Substitutions in an antibody Fv designed against a DUF3387 domain-containing protein

The target is a DUF3387 domain-containing protein from Lawsonella clevelandensis.

Target sequence: MTEYKPEDATILVENLAKEIDQLANDVTFAGWNSKSQGDQEVKKRLRRLLMKYQLPPVGELFEALYTYVAEHY

Starting heavy (HC) and light (LC) variable domains, each numbered sequentially: VH: QVQLQESGPGLVKPSETLSLTCTVSGGSVRDINMSWIRQPPGKGLEWIGYIFNLRYIVYNPSLKSRVTISVDTAKNQFSLNLNSVTAADTAVYYCARLKGIEYDGEPYDYVMDVWGQGTPVTVSS VL: DIVMTQSPLSLPVTPGEPASMSCRSSQSLLNSDDDSILDWYLQKPGQSPQLLIYLASNRFSGVSDRFSGSGSGTNFTLKISRVEAEDVGVYYCMQSLKTPYTFGPGTKVDIK

Predicted complex (target, then binder):
Amino acid sequence: MTEYKPEDATILVENLAKEIDQLANDVTFAGWNSKSQGDQEVKKRLRRLLMKYQLPPVGELFEALYTYVAEHY
Amino acid sequence: QVQLQESGPGLVKPSETLSLTCTVSGGSVRDINMSWIRQPPGKGLEWIGYIFNLRYIVYNPSLKSRVTISVDTAKNQFSLNLNSVTAADTAVYYCARLKGIEYDGEPYDYVMDVWGQGTPVTVSS
Amino acid sequence: DIVMTQSPLSLPVTPGEPASMSCRSSQSLLNSDDDSILDWYLQKPGQSPQLLIYLASNRFSGVSDRFSGSGSGTNFTLKISRVEAEDVGVYYCMQSLKTPYTFGPGTKVDIK
Repeated sequence: MTEYKPEDATILVENLAKEIDQLANDVTFAGWNSKSQGDQEVKKRLRRLLMKYQLPPVGELFEALYTYVAEHY
Repeated sequence: QVQLQESGPGLVKPSETLSLTCTVSGGSVRDINMSWIRQPPGKGLEWIGYIFNLRYIVYNPSLKSRVTISVDTAKNQFSLNLNSVTAADTAVYYCARLKGIEYDGEPYDYVMDVWGQGTPVTVSS
Repeated sequence: DIVMTQSPLSLPVTPGEPASMSCRSSQSLLNSDDDSILDWYLQKPGQSPQLLIYLASNRFSGVSDRFSGSGSGTNFTLKISRVEAEDVGVYYCMQSLKTPYTFGPGTKVDIK
């Protein structure tokens, strides 16, 4: 995470990480990460989560988070 | 009709701090994501950094140790500070809005759709 | 950093004729949706840059249909179907896939 205010950034990172875990558990299942409906649902939820945290919903951060989910779930 | 206007000192001495503002009219800085870009005389464009949603800031690593981007919501202005300037920092400085390109209500890309006129800065003793 | 190159650096043109210019990136500009995150800007003499093309091939609002962009990944082309005097200036490609955002060196279009 880049460029956040100190104390609030720590809380936001922990909450974001928890929500990424929940998102991954809710929408991932074996084979989800094709260019299918499952893949697009993960991306859609990641964009909404980033917007909830007032982060850019597209770009480098989004791509990094998507890659993390695709590699670990 | 969002319009952007850069302003600054024009001339800065070496080792001092360059301070610029980007004044927004026809909109609010609260609703605008913005990049700073510069162009040395007779040369190409160099991206300096952006500010997203008043608080998420990314800098070009080449300038990161010397640059600060900020916003003043009361004055409706973005600002750029560049410390310890040298002749290499002589350029025209632009601010540009990052506009979300949306499909079905969600942004899929950001583009620099509105640019200020640019403000020239010379670093000279 | 992703290095952007352009050719030719200077492109003399005759009004009414087509023009074509190239942009290459040192890395693929594809995101996870296979969109190429490449934009084209025109800087007319004495003016600020203005957006022409985004996502390699989409014309920005108000841009003449004489301009078209194509390409994917690392190789991109901008074409002007019939050059007009108002098209004179420097054309820059720019990637915004990864920070720092980087511009090509520009193709300067001049009337012969």

All structures and outcomes described here are model predictions, not experimental measurements.

Candidate 1 carries HC N53S, Y56L and D109E. In the starting design, which is the initial reference, Asn53 hydrogen-bonds to the backbone of target Gln54, Tyr56 packs against target Leu55 and Pro56, and Asp109 grazes target Val58. The predicted effect is negative. No reliable pose emerges, so the cause is uncertain, although leucine may cover this target loop less well than an aromatic ring.

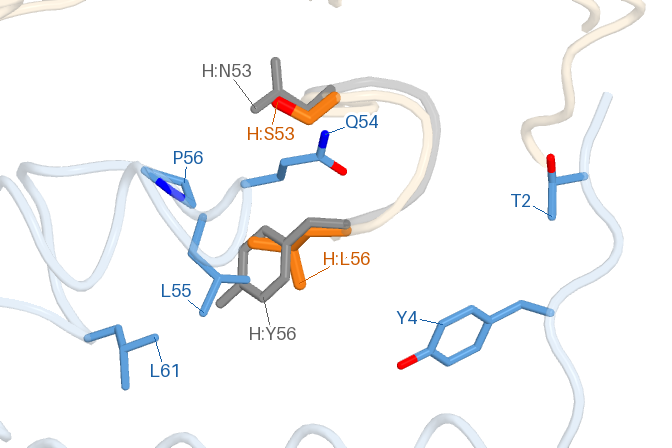
HC Y56L and N53S near target Gln54, Leu55 and Pro56, with old side chains in gray, new ones in orange and target residues in blue. Each close-up shows one of several predicted models, with close polar atoms joined by dashes; the discussion ignores those that don't recur across predictions.

Candidate 2 combines HC Y56K and P107W with LC D33E. Besides Tyr56, this replaces Pro107, which rests on target Met51 and Pro57, and Asp33, which forms salt bridges with target Lys43 and Arg47. It scores far below the reference. The model cannot place it with confidence; a charge on a nonpolar patch, a bulky indole and a longer acid are all possible causes.

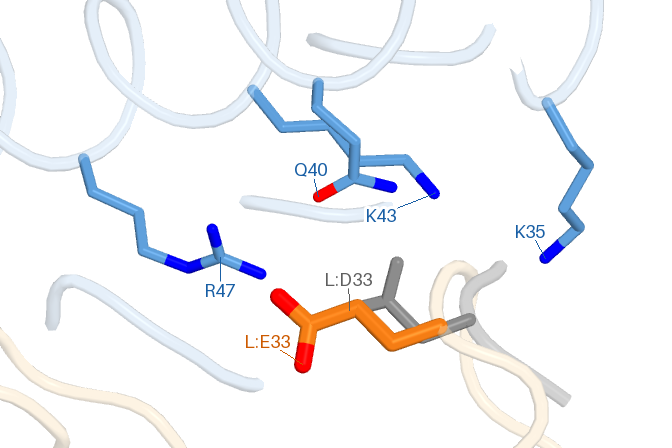
LC D33E, overlaid on the reference pose, with target Lys43 and Arg47.

Candidate 3 introduces HC Y108T with LC L97I and T99S. Tyr108 lightly touches target Val58, Leu97 lightly touches target Glu60, and Thr99 hydrogen-bonds to Glu60 through both backbone and side chain. The set is predicted to improve binding and becomes the reference. Thr108 and Ile97 remain marginal, and Ser99 keeps only the backbone bond. The gain may arise indirectly, since HC Glu106 now forms a salt bridge with target Arg47 and HC Pro107 packs against the same arginine.

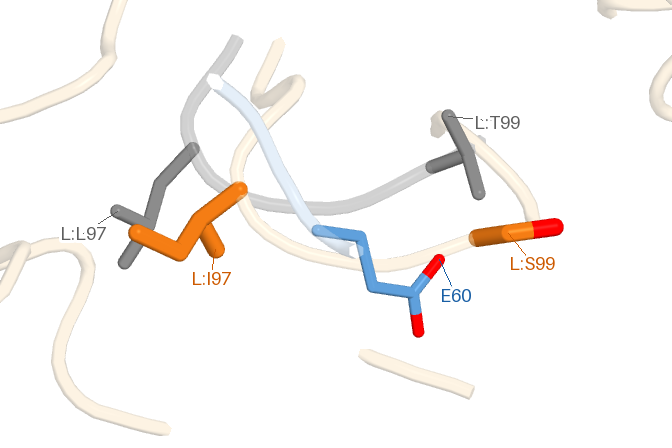
LC T99S and L97I beside target Glu60.

Candidate 4 pairs HC Y110W with LC S99G. Tyr110 lies against target Pro57 and Val58, while Ser99 holds the backbone bond to target Glu60. The predicted effect is strongly negative. Gly99 retains that bond, but the pose shifts and Trp110 contacts Pro56 and Val58. The indole may be too large for the site, or glycine may loosen its loop.

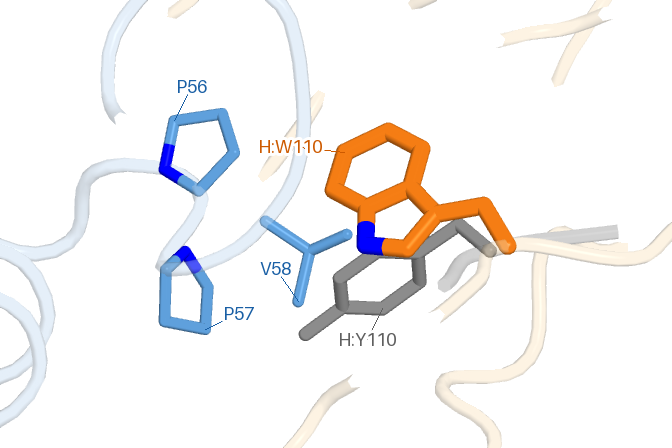
HC Y110W with target Pro56, Pro57 and Val58.

In candidate 5, HC N53S, T108L and Y110V alter the hydrogen bond partner of target Gln54, a marginal contact with target Val58 and the ring on Pro57 and Val58, respectively. Together they are expected to hurt binding. Ser53 preserves the contacts of asparagine and Leu108 stays peripheral, whereas Val110 scarcely reaches Val58. Valine is probably too short here.

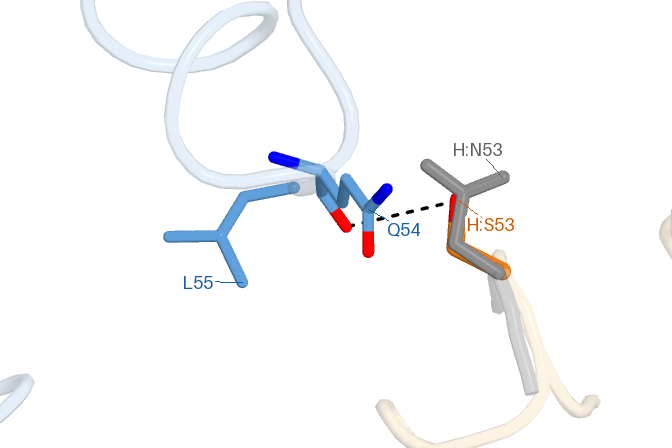
HC N53S with target Gln54 and Leu55.

Candidate 6 contains HC F52L and D109R and LC K98W. Phe52 packs against target Leu55 and Pro56, while Asp109 and Lys98 only brush target Val58 and Glu60, respectively. This combination is predicted to impair binding severely. It yields no dependable pose, so lost aromatic packing cannot be separated from the charge reversal or the added bulk.

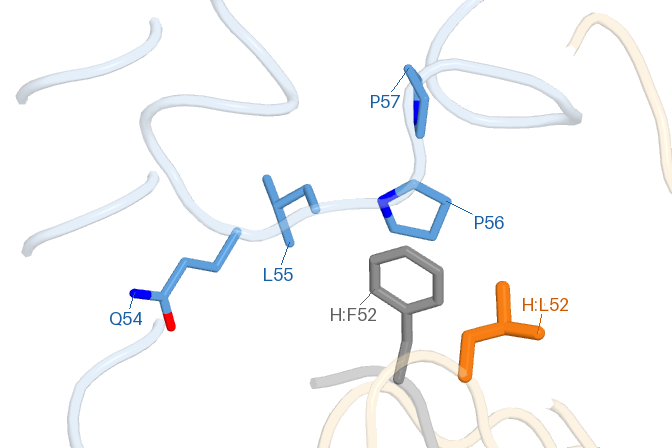
HC F52L beside the target loop from Gln54 to Pro57.

Candidate 7 makes HC N53D and LC S32R. Asn53 bonds to the backbone of target Gln54; Ser32 hydrogen-bonds to target Lys43 and Glu63 through backbone and side chain and packs against target Tyr66. The pair scores far below the reference, and its placement is unresolved. Arginine plausibly crowds a site suited to serine and brings positive charge close to Lys43, though Asp53 may also contribute.

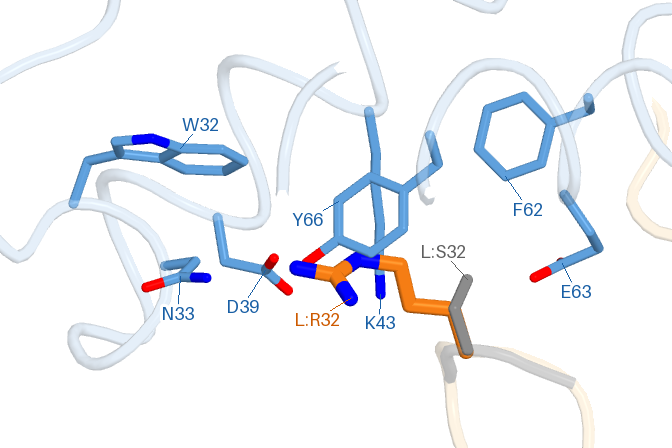
LC S32R, overlaid on the reference pose, with target Lys43, Glu63 and Tyr66.

Candidate 8 joins HC F52Y to LC S32A and S99G, changing the ring on target Leu55 and Pro56, the serine at target Lys43 and Glu63, and the serine at target Glu60. A large negative effect is predicted. The pose moves, Tyr52 also reaches target Gln54, and new packing appears between HC Arg55 and target Glu7 and between LC Ile97 and Glu63. Ala32 keeps the backbone bonds but lacks the hydroxyl, a likely cost. Gly99 is also suspect, since it accompanies a shifted pose in candidate 4 as well.

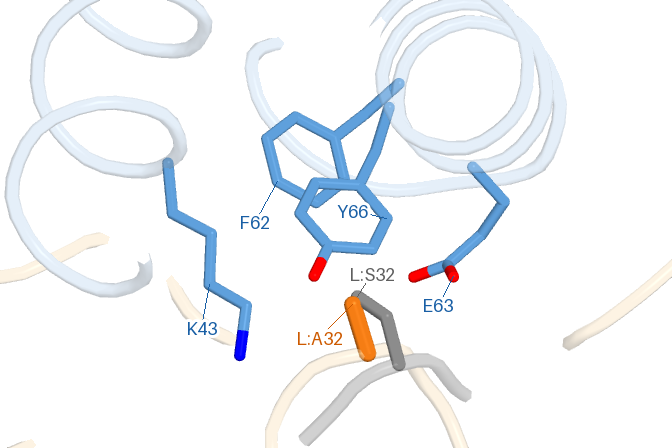
LC S32A with target Lys43, Phe62, Glu63 and Tyr66.

Candidate 9 carries HC D109T and Y110L with LC D35N. Asp109 skims target Val58, Tyr110 covers Pro57 and Val58, and Asp35 has no persistent target contact. These substitutions are expected to help, and the candidate becomes the reference. Leu110 packs against Val58 alone, while Thr109 and Asn35 add no contacts. HC Tyr56 gains target Leu61, and HC Glu106 loses its salt bridge to target Arg47. Leucine may supply the reach that valine lacks without the bulk of tryptophan, but removing the acidic side chains could also matter.

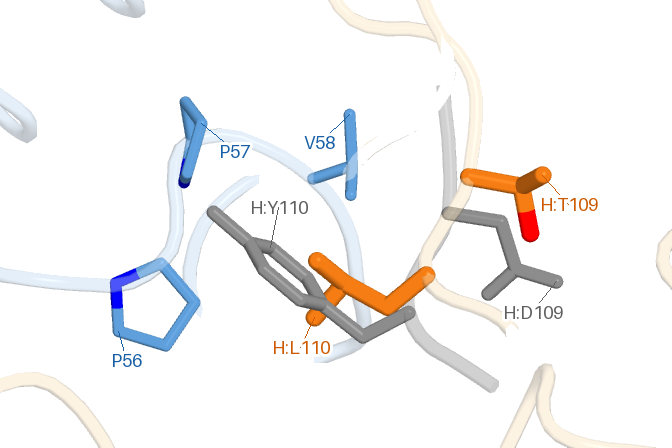
HC Y110L and D109T with target Pro56, Pro57 and Val58.

Candidate 10 makes LC D33F and I97L. Asp33 packs against target Lys43 and pairs with the charges of Lys43 and Arg47, while Ile97 is at the edge of target Glu60. Binding is predicted to weaken. Phe33 packs against Lys43, Arg47 and target Phe62, and Leu97 stays marginal. HC Glu106 regains its salt bridge to Arg47, but LC Ser32 loses its side-chain bond to Lys43 and HC Leu110 loses target Val58. Nonpolar packing apparently does not replace the charge pairing of aspartate.

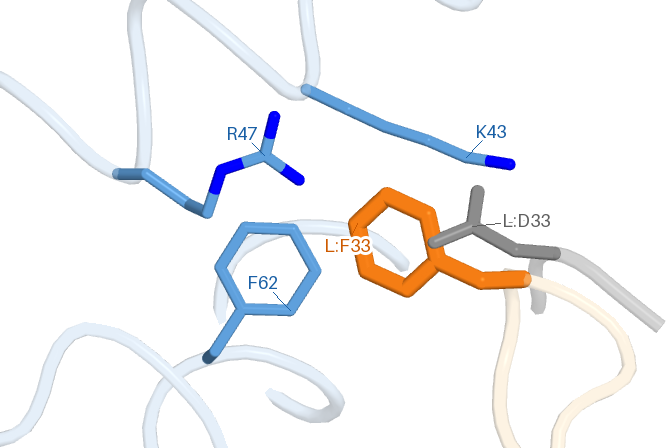
LC D33F with target Lys43, Arg47 and Phe62.

Candidate 11 combines HC E106R and L110I with LC D33Y. Glu106 rests against target Lys44, Leu110 against target Val58, and Asp33 bridges target Lys43 and Arg47. It scores below the reference. Ile110 keeps its contact, and Tyr33 packs against Lys43 and target Phe62 and hydrogen-bonds to Arg47. However, the salt bridges are gone, LC Ser32 again loses its side-chain bond to Lys43, and Arg106 places a positive charge beside Arg47. Both charge changes probably suit this basic helix poorly.

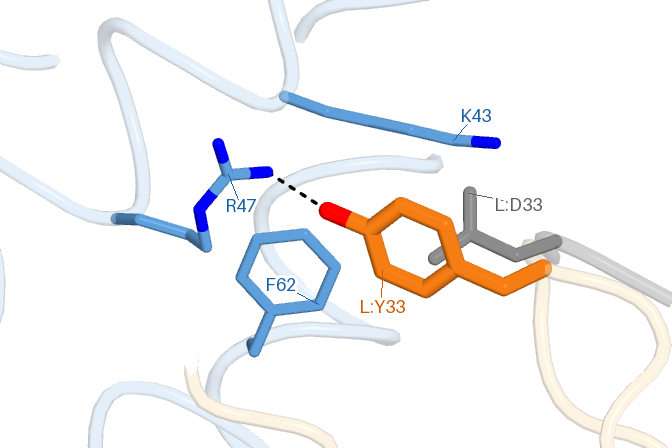
LC D33Y with target Lys43, Arg47 and Phe62.

Candidate 12 introduces HC G100L and LC D34G at positions with no stable target contact. The predicted effect is positive, and both are carried into the reference. Leu100 now packs against target Pro57 and Val58, whereas Gly34 stays out of contact. The added nonpolar surface is the likeliest reason, although it is not tested alone. The gain comes despite HC Asn53 losing its bond to the backbone of target Gln54 and LC Asp33 losing its packing, though not its salt bridge, with target Lys43.

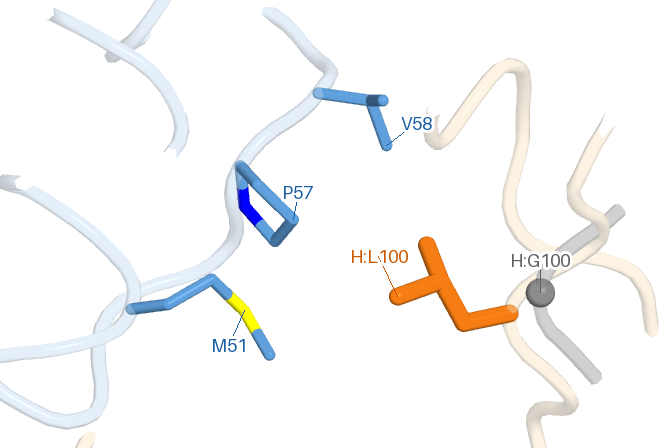
HC G100L with target Met51, Pro57 and Val58.

Candidate 13 pairs HC F52Y with LC Y101W. Phe52 now lies against target Gln54, Leu55 and Pro56, and Tyr101 makes no lasting contact. The predicted effect is neutral, and the reference stands. Tyr52 packs against the same residues, Trp101 adds no contact, and HC Asn53 recovers its bond to the Gln54 backbone. Either ring seems to fit position 52, which points to the LC substitutions as the problem in candidate 8.

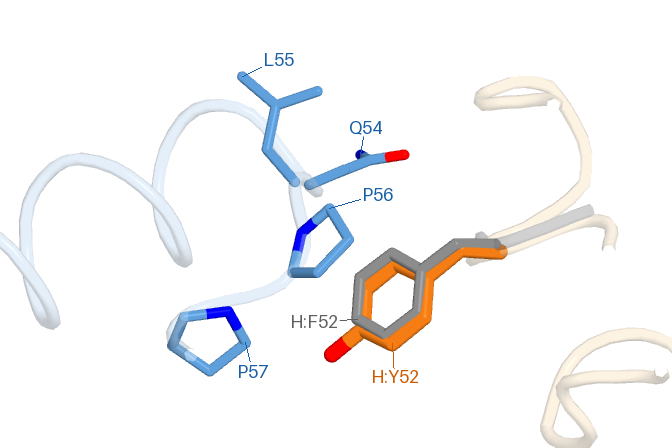
HC F52Y with target Gln54, Leu55, Pro56 and Pro57.

Candidate 14 places HC F52Y, at the same target loop, alongside HC Y103E and LC L30V, whose original residues do not steadily touch the target. It scores level with the reference and is not adopted. The Asn53 bond returns, while Glu103 and Val30 remain out of contact, which probably explains why even a new charge is tolerated.

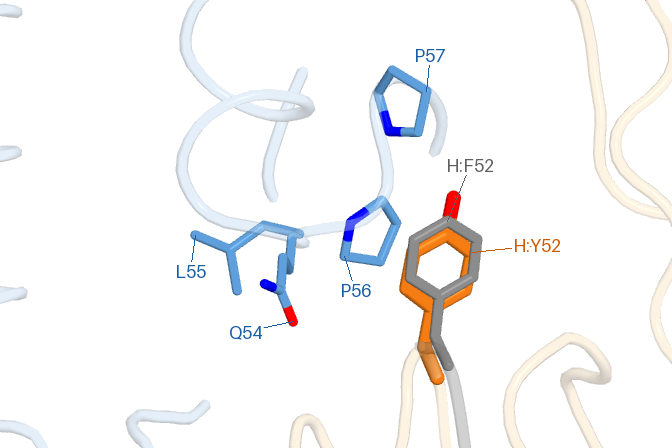
HC F52Y against target residues Gln54 to Pro57.

Candidate 15 consists of HC F52Y and I101M. Phe52 contacts target Gln54 to Pro56, and Ile101 has no regular partner. Predicted binding is essentially unchanged, so the reference is kept. Tyr52 reproduces the packing and the Asn53 bond reappears, but Met101, unlike neighboring Leu100, does not engage the target.

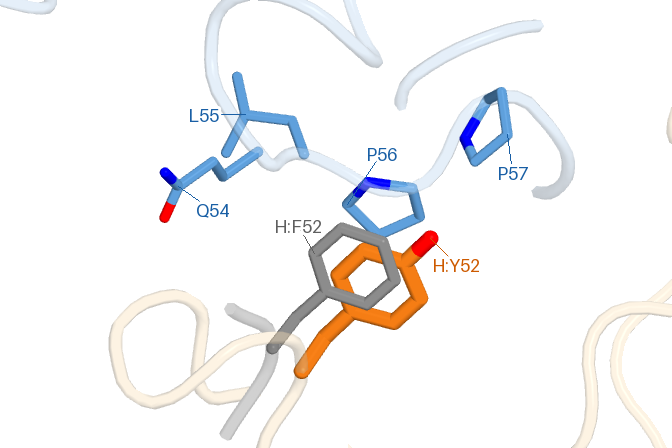
HC F52Y beside target Gln54, Leu55, Pro56 and Pro57.

Candidate 16 makes HC V29A, F52Y and E102I, of which only position 52 has steady contacts, with target Gln54 to Pro56. The set is expected neither to help nor to hurt and is not retained. Ala29 and Ile102 gain no partners, and the restored Asn53 bond again brings no evident benefit.

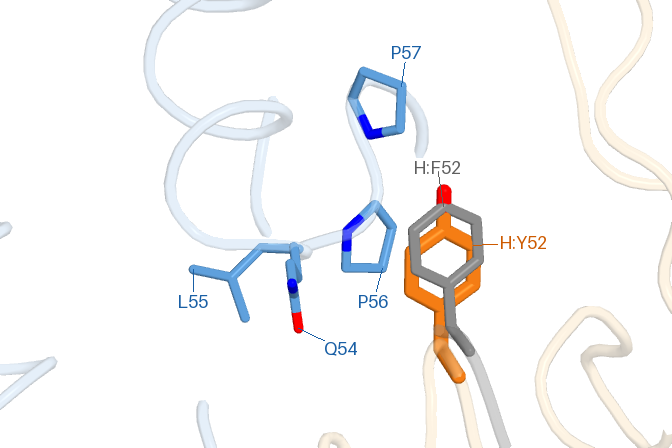
HC F52Y and the target segment from Gln54 to Pro57.

Candidate 17 combines HC M34V and F52Y with LC L30V. Met34 and Leu30 lack consistent target contacts, while Phe52 sits on the loop around target Leu55. It scores about the same as the reference, which stays. Neither valine engages the target, Tyr52 packs as phenylalanine does, and the Asn53 bond forms again, suggesting that this bond contributes little.

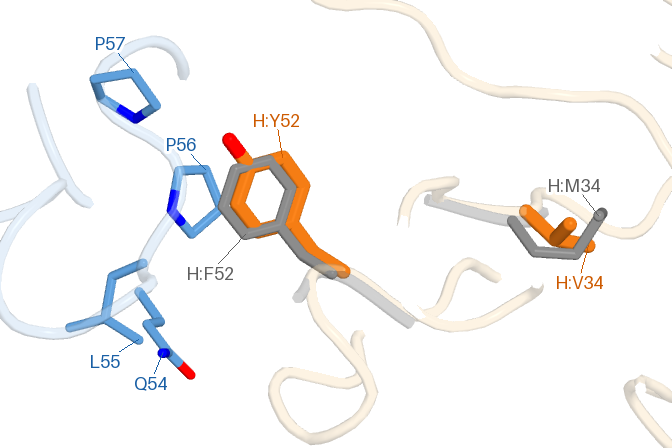
HC F52Y and M34V, shown with target Gln54 to Pro57.

The best design overall is candidate 12, which carries HC G100L, Y108T, D109T and Y110L and LC D34G, D35N, L97I and T99S. It scores far above the starting design, and its predicted interface is of moderate confidence.

Final sequences: VH: QVQLQESGPGLVKPSETLSLTCTVSGGSVRDINMSWIRQPPGKGLEWIGYIFNLRYIVYNPSLKSRVTISVDTAKNQFSLNLNSVTAADTAVYYCARLKLIEYDGEPTTLVMDVWGQGTPVTVSS VL: DIVMTQSPLSLPVTPGEPASMSCRSSQSLLNSDGNSILDWYLQKPGQSPQLLIYLASNRFSGVSDRFSGSGSGTNFTLKISRVEAEDVGVYYCMQSIKSPYTFGPGTKVDIK

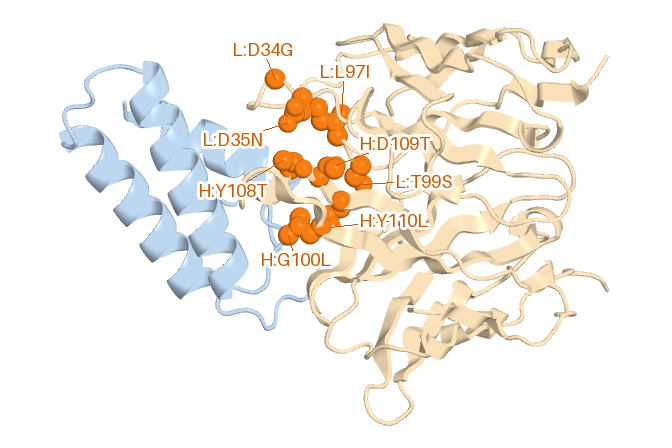
The final complex, with the target in pale blue, the binder in pale orange and side chains that differ from the start as orange spheres.

The predictions favor a binder that covers the target loop from Gln54 to Val58 with nonpolar side chains. This means phenylalanine or tyrosine at HC 52, tyrosine at HC 56, leucine at HC 100 and 110, and proline at HC 107. On the helical surface they favor polar complementarity: aspartate at LC 33 for target Lys43 and Arg47, serine at LC 32 for Lys43 and Glu63, and serine at LC 99, whose backbone bonds to Glu60.

The changes to avoid appear to be positive charge near target Lys43 and Arg47, aromatic replacements for LC Asp33, loss of the LC Ser32 hydroxyl, glycine at LC 99, and very short or very bulky residues at HC 110. Because every candidate combines substitutions, these preferences for individual positions remain inferences.